# Mutating a nanobody against a YwqK family antitoxin

The target is a toxin-antitoxin system YwqK family antitoxin from Saccharothrix.

Target sequence: MRIDQDDTYVDDTQRVLHEGELFTGELETRDANGDLLELANYYEGVEHGVQEQWYPGGREKVQGISKMGKAVGDWYQWHPNGRLAVHRMFDDNGWPLHVKRWYAEGDLIQDEKLS

Starting nanobody, numbered sequentially along the chain: EVQLVESGGGLVQPGGSLTLSCAASGFPFSGRILAWYRQAPGKKRELVAGVINAPNIVYMDSVKGRFTISRDNAKNSVYLQMNSLRAEDTAVYYCAALGGKFYENDYWGQGTLVTVSS

This is the structural model for those sequences.
Amino acid sequence: MRIDQDDTYVDDTQRVLHEGELFTGELETRDANGDLLELANYYEGVEHGVQEQWYPGGREKVQGISKMGKAVGDWYQWHPNGRLAVHRMFDDNGWPLHVKRWYAEGDLIQDEKLS
Amino acid sequence: EVQLVESGGGLVQPGGSLTLSCAASGFPFSGRILAWYRQAPGKKRELVAGVINAPNIVYMDSVKGRFTISRDNAKNSVYLQMNSLRAEDTAVYYCAALGGKFYENDYWGQGTLVTVSS
Repeated sequence: MRIDQDDTYVDDTQRVLHEGELFTGELETRDANGDLLELANYYEGVEHGVQEQWYPGGREKVQGISKMGKAVGDWYQWHPNGRLAVHRMFDDNGWPLHVKRWYAEGDLIQDEKLS
Repeated sequence: EVQLVESGGGLVQPGGSLTLSCAASGFPFSGRILAWYRQAPGKKRELVAGVINAPNIVYMDSVKGRFTISRDNAKNSVYLQMNSLRAEDTAVYYCAALGGKFYENDYWGQGTLVTVSS
């Protein structure tokens, strides 16, 4: 099931609901011009599965996987010019293991072990 | 302006206690992974304790049972309660707000010195 974020609300535990029930499916967020900015997968009101964001105009901004609200594995962010900006690695419990960051021109800013 | 300001460091005898505090401003706090790191002279920086959300808390092995990390999102603050301090706990302690799913930057405090000595 794919619905728009405007058709949902969030309870006091930060779970997403649709028509009074915890949401399972894909949640879209669009800007005022109708551009898709985010597609987020949920299971019973909590982020679970592939998570994606885009810049206006359709270039990818963020991509990663959540398991029951936690970031896991490899997460990527890109500069507006399409070059990789951030690569974060997370363990299965959501703790960051490593980070790399780059300038938009491609030069490395940071390469750092976090655990 | 992004700020992380540590406080509560000082000189303490072995077996003593200290509470470190870190006050944050200039960025969205409640969505961040928060951590305390430490660095002794001549050693590399190491993770002491971290919190994503309750119950997702991590401690380095040598501080388990002695240190407790906590966060207060209403006060934009993270704390480290340090009990049963030992000489090997002597270090500069740094507060960090780490990037997550959607945050590009990691933010670090200036550090607060903890000295455990007789």

All structures and effects on binding here come from computational predictions of the interface, not from measurements.

## Trial 1

Binder Gly50 grazes target Trp95, Ile52 rests on target Gly94 and Trp95, and Glu104 touches target Val86 while its backbone hydrogen-bonds to target Arg88 and Arg101. What does G50W/I52Y/E104I do?

Predicted affinity decreases sharply, and no reliable pose emerges. Tryptophan may crowd target Trp95, though no mutation can be blamed individually. The starting design remains the template.

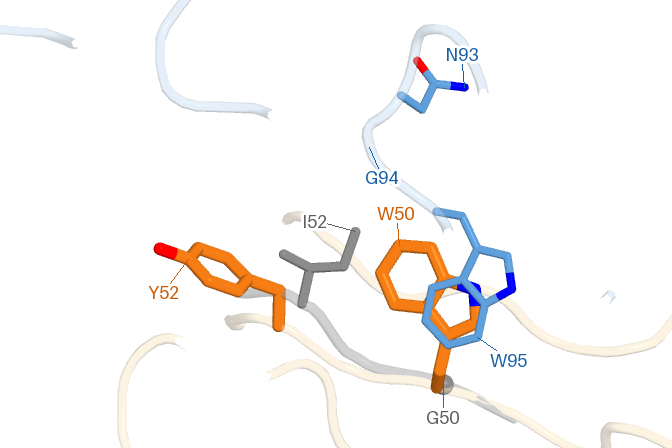
I52Y and G50W laid onto the template's pose, with old side chains gray, new ones orange, and target Asn93, Gly94 and Trp95 blue. Dashes in these pictures mark polar contacts in a single prediction; the discussion ignores those that don't recur across predictions.

## Trial 2

In CDR3, Gly100 lightly touches target Gln77, Arg88 and Phe90. How does G100K fare?

It is expected to hurt. Lys100 only brushes target Ala71 and Phe90. Despite packing gains elsewhere, neighboring binder Lys101 loses target Ser66, Ala71 and Trp75, suggesting an unfavorable shift in this version of the loop.

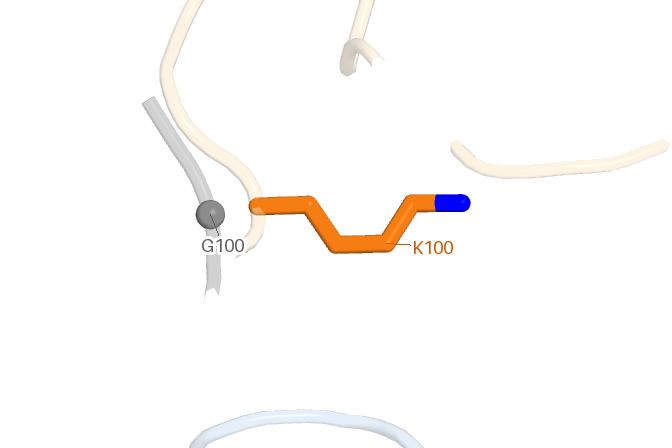
G100K, with the old binder laid onto the new pose and no target residue near enough to draw.

## Trial 3

Binder Asn53 has no steady partner, Val58 lies against target Trp95, and Phe102 against target Gln53 and Val62. What follows from N53D/V58K/F102M?

The predicted effect is positive, making this the template. Asp53 forms a salt bridge with target Lys70, Lys58 keeps the Trp95 contact, and Met102 settles among target Trp75, Tyr76, Gln77, Val86 and Arg88. Binder Tyr103 gains a hydrogen bond to target Gln53, while Lys101 loses its polar contacts. Flexible methionine may fit these strands better than a rigid ring, but its contribution is not isolated.

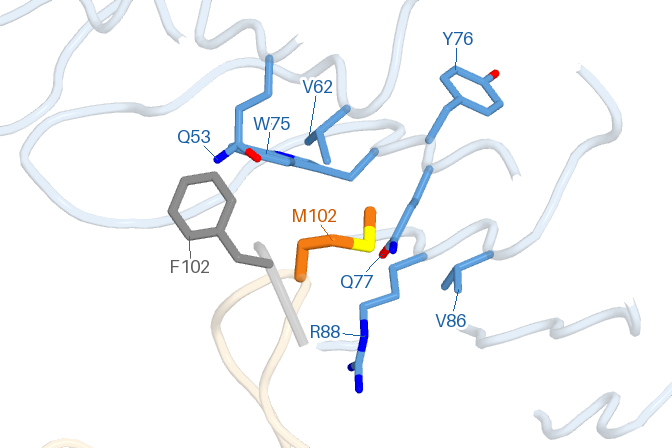
F102M among target Gln53, Val62, Trp75, Tyr76, Gln77, Val86 and Arg88.

## Trial 4

What happens with G99N, where the binder's glycine skims target Arg88, Phe90 and Pro96?

The mutation is predicted to be deleterious. Asn99 packs against target Arg88, but binder Asp53 loses its salt bridge and Tyr103 its hold on target Gln53. Glycine's small size or flexibility may help seat the loop.

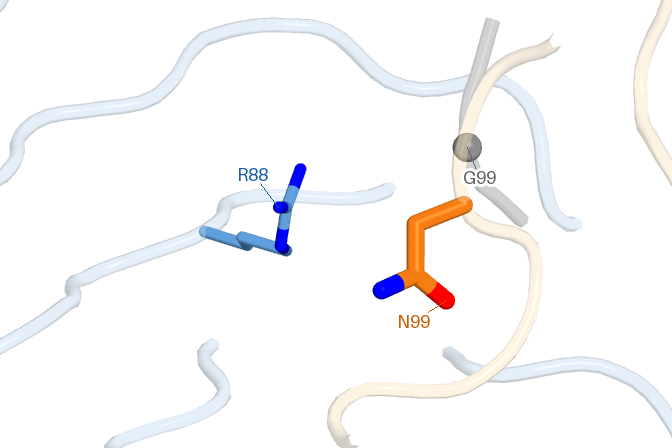
G99N beside target Arg88.

## Trial 5

In CDR2, Asn56 brushes target Lys70, Asn93 and Trp95, and Lys58 leans on that tryptophan. What comes of N56K/K58M?

The predicted effect is strongly negative. Lys56 packs against target Asn93 and Met58 against target Trp95, so the contacts offer no clear explanation.

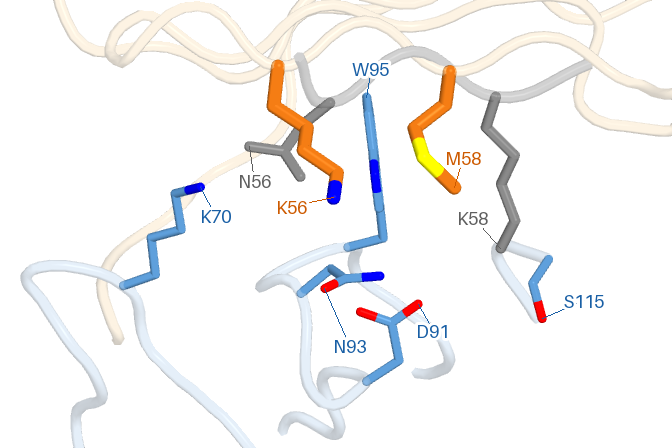
N56K/K58M near target Lys70, Asp91, Asn93 and Trp95.

## Trial 6

Binder Gly50 grazes target Trp95, Gly99 skims target Arg88, Phe90 and Pro96, and Glu104's backbone hydrogen-bonds to that arginine. How about G50Y/G99I/E104R?

This is expected to hurt badly, and the binder cannot be placed with confidence. Bulk at the glycine sites could cause clashes, and Arg104 might repel target Arg88.

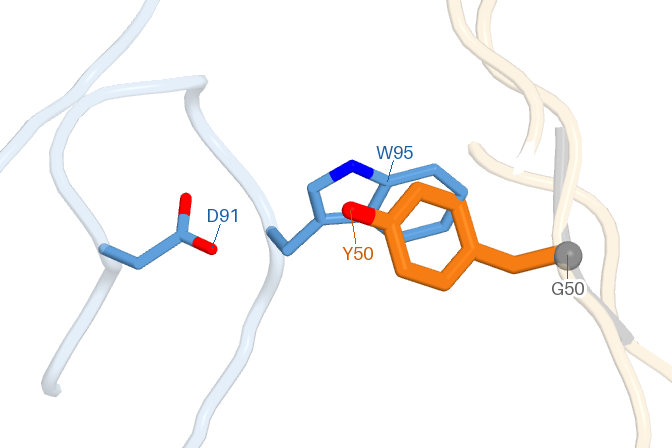
G50Y laid onto the template's pose, near target Asp91 and Trp95.

## Trial 7

Binder Asp53 and Asp106 form salt bridges with target Lys70 and Arg88, respectively, while Lys58 rests on target Trp95. Where does D53T/K58V/D106W lead?

Predicted affinity decreases greatly, leaving no trustworthy pose. Tryptophan may be too large for position 106, though the other mutations could contribute.

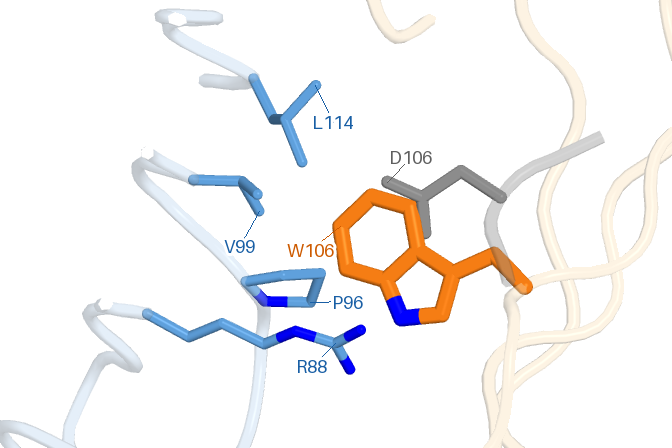
D106W with target Arg88, Pro96, Val99 and Leu114.

## Trial 8

Binder Gly100 brushes target Ala71 and Phe90, Lys101 brushes target Arg88 and Phe90, and Glu104's backbone bonds to the arginine. What does G100K/K101H/E104K bring?

The combination is predicted to be highly deleterious. His101 hydrogen-bonds to target Glu47, but Lys100 and Lys104 make only glancing contacts, and Tyr103 loses its bond to target Gln53. Reversing a charge near target Arg88 is one plausible cause.

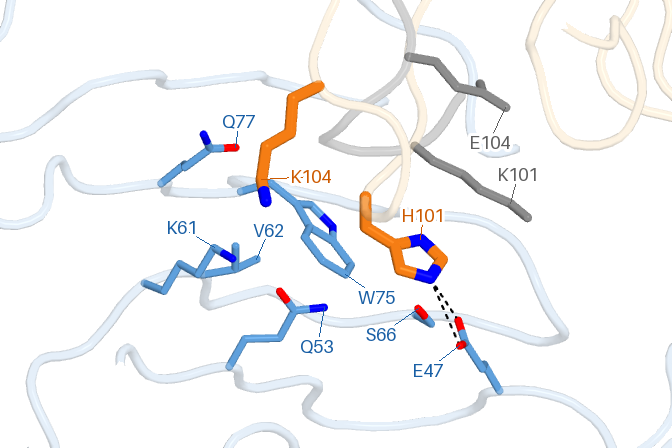
K101H and E104K, with target residues including Glu47, Gln53 and Trp75.

## Trial 9

Binder Asn105 scarcely reaches target Arg88 and Arg101. What is the effect of N105W?

Predicted affinity decreases. Trp105 packs against target Arg101, but Asp53's salt bridge and Tyr103's contacts with target Gln53 disappear. Accommodating the ring may displace the binder's loops.

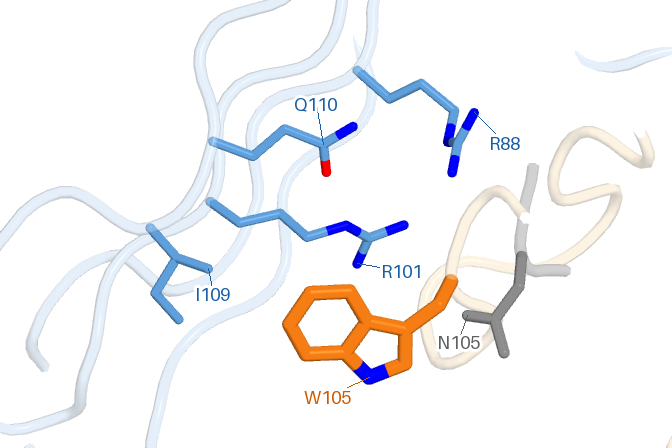
N105W near target Arg88, Arg101, Ile109 and Gln110.

## Trial 10

Binder Asp106 has a salt bridge to target Arg88. What happens when D106N removes its charge?

The mutation is predicted to be beneficial and joins the template. Binder Asn106 and Trp108 now hydrogen-bond to target Glu112, and Met102's backbone to target Arg88. A neutral amide probably suits acidic Glu112 better than another carboxylate does, outweighing the lost bridge.

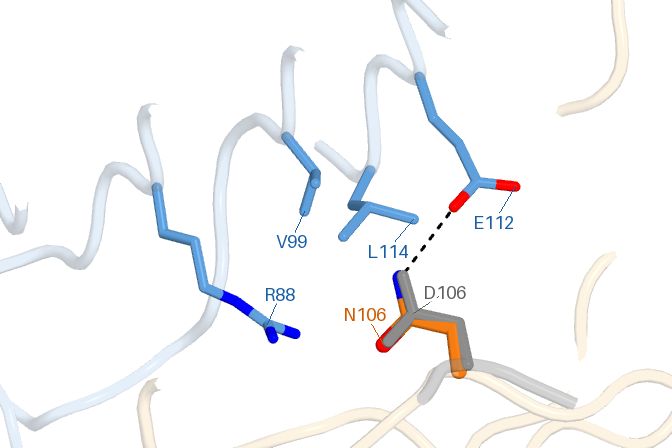
D106N among target Arg88, Val99, Glu112 and Leu114.

## Trial 11

With binder Gly50 grazing target Trp95 and Glu104's backbone bonded to target Arg88, how does G50W/E104D turn out?

Its predicted effect is severely negative, with no dependable pose. Because aspartate preserves the charge, crowding at position 50 seems the likelier cause, although neither mutation is tested alone.

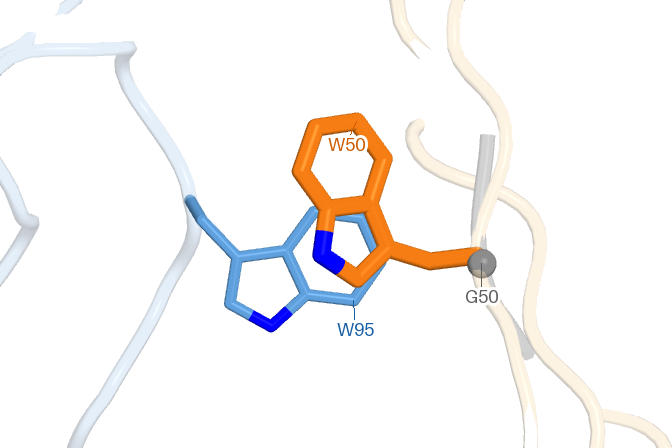
G50W laid onto the template's pose, beside target Trp95.

## Trial 12

Binder Ile52 sits against target Gly94 and Trp95, Leu98 against target Pro96, and Glu104's backbone bonds to target Arg88. What results from I52Y/L98I/E104W?

It is expected to hurt greatly. Tyr52 adds contact with target Lys70, Ile98 adds target Leu114, and Trp104 lies on target Arg88. However, Asp53 loses its bridge and Met102 leaves target Trp75 and Tyr76, so the new packing may pull CDR3 out of place.

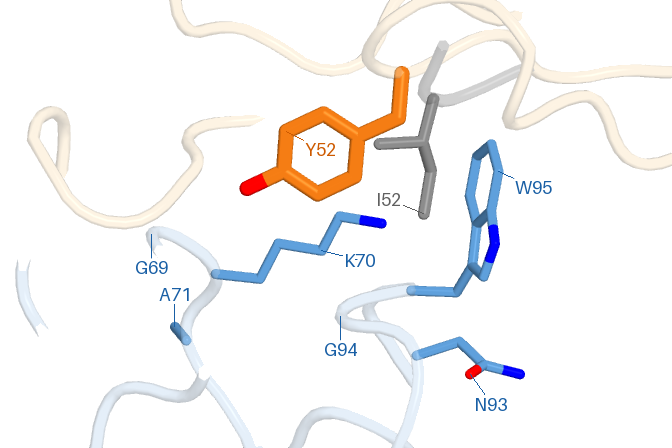
I52Y near target Lys70, Asn93, Gly94 and Trp95.

## Trial 13

Binder Ile52 contacts target Gly94 and Trp95, while Gly100 skims target Ala71 and Phe90. What results from I52Y/G100K?

Predicted affinity increases, and both mutations enter the template. Tyr52 keeps the old contacts and reaches target Lys70, although Asp53's bridge to that lysine goes. Lys100 still touches only lightly. The broader aromatic surface may explain the gain, but neither mutation is isolated here. Both appeared in earlier setbacks, so context seems to matter.

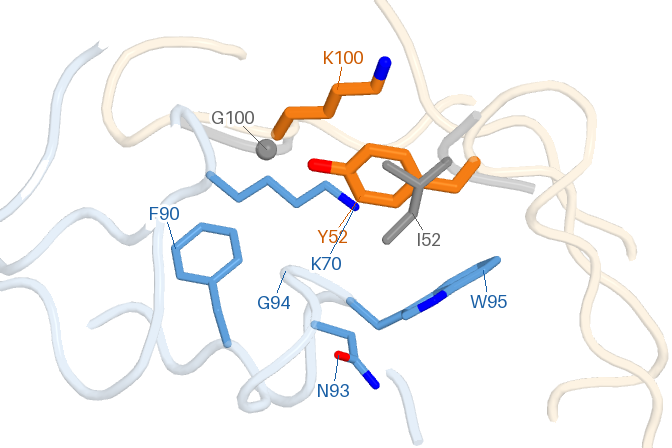
I52Y/G100K with target Lys70, Phe90, Asn93, Gly94 and Trp95.

## Trial 14

Binder Leu98 rests on target Pro96, and Glu104's backbone bonds to target Arg88. How does L98I/E104Y compare?

The pair is predicted to be deleterious. Ile98 keeps its contact and adds target Leu114, and Tyr104 retains the backbone bond, so the contacts leave the decline unexplained.

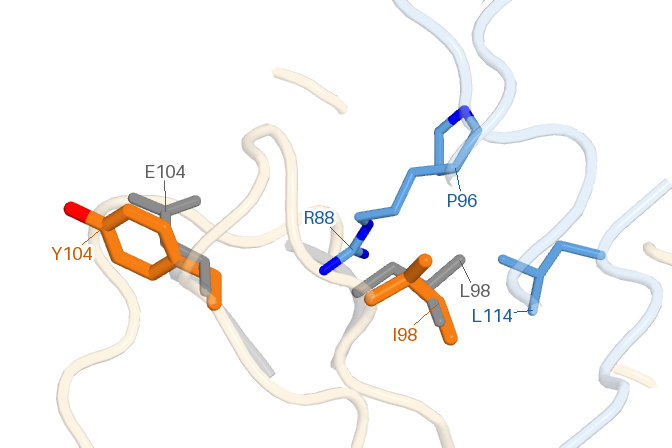
L98I/E104Y beside target Arg88, Pro96 and Leu114.

## Trial 15

Binder Met102 touches target Trp75, Tyr76, Gln77, Val86 and Arg88. What does M102D do?

Predicted affinity decreases steeply. Asp102 keeps only the backbone bond to target Arg88. Tyr103 also loses target Gln53, and Asn106 a bond to the arginine. A short, charged side chain probably cannot fill this largely nonpolar site.

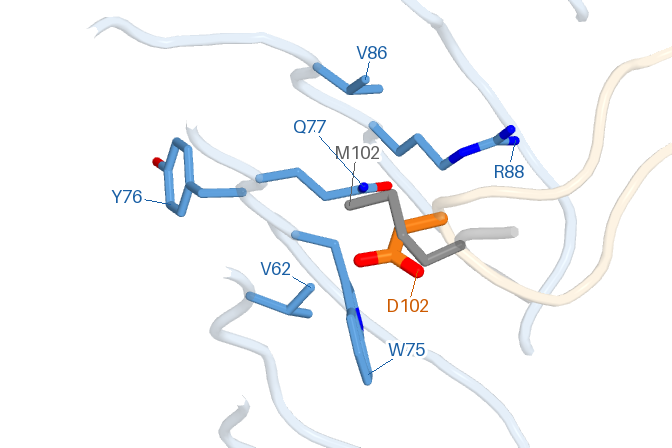
M102D among target Val62, Trp75, Tyr76, Gln77, Val86 and Arg88.

## Trial 16

Binder Tyr52 covers target Lys70, Gly94 and Trp95, Lys101's backbone bonds to target Arg88, and Asn105 grazes target Arg101. What about Y52K/K101L/N105W?

The predicted effect is strongly negative. Lys52 touches target Trp95 and bonds to target Asn93's backbone, Leu101 keeps its backbone bond, and Trp105 meets target Arg101 and Gln110. Met102 loses its backbone bond, and Tyr103 loses target Gln53 as it did with N105W alone, suggesting that tryptophan is partly responsible.

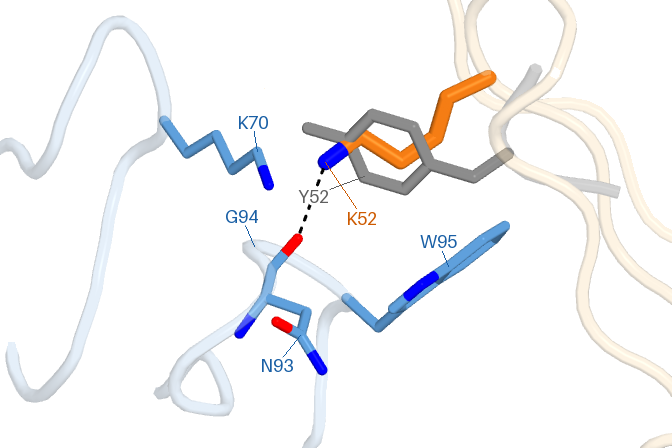
Y52K near target Lys70, Asn93, Gly94 and Trp95.

## The resulting design

The best design comes from trial 13 and carries I52Y/N53D/V58K/G100K/F102M/D106N. Its interface is confidently modelled, with predicted affinity far above the start.

Final sequence: EVQLVESGGGLVQPGGSLTLSCAASGFPFSGRILAWYRQAPGKKRELVAGVYDAPNIKYMDSVKGRFTISRDNAKNSVYLQMNSLRAEDTAVYYCAALGKKMYENNYWGQGTLVTVSS

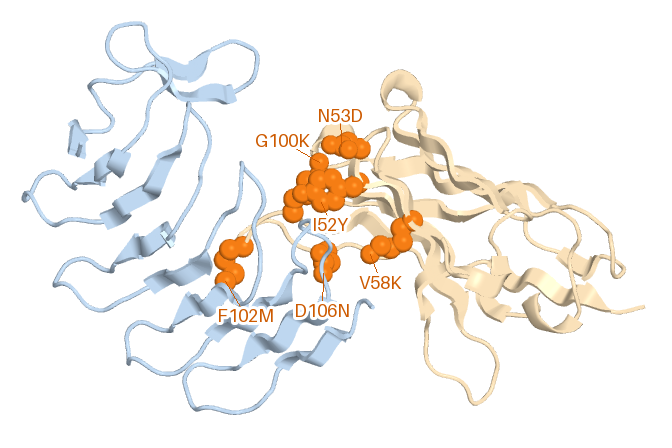
The final complex, with the target pale blue, the binder pale orange and mutated side chains as orange spheres.

The predictions favor covering the target's loop at Gly94, Trp95 and Pro96 with hydrophobic or aromatic side chains, here binder Ile33, Tyr52 and Leu98. Binder Lys58 adds packing and a salt bridge to target Asp91.

Along the target's strands, they favor flexible, nonpolar Met102 against target Trp75 and Val86, a Tyr103 hydrogen bond to target Gln53, and CDR3 backbone bonds to target Arg88. Near target Glu112 they prefer neutral, polar Asn106, with framework Tyr37 and Trp108 holding target Leu114.

They disfavor aspartate at binder position 102, asparagine at 99 and tryptophan at 105. Large rings at 50 and replacements of Glu104 also look risky, though these appear only in combinations. Added packing is seldom predicted to pay when it disturbs Met102 or Tyr103.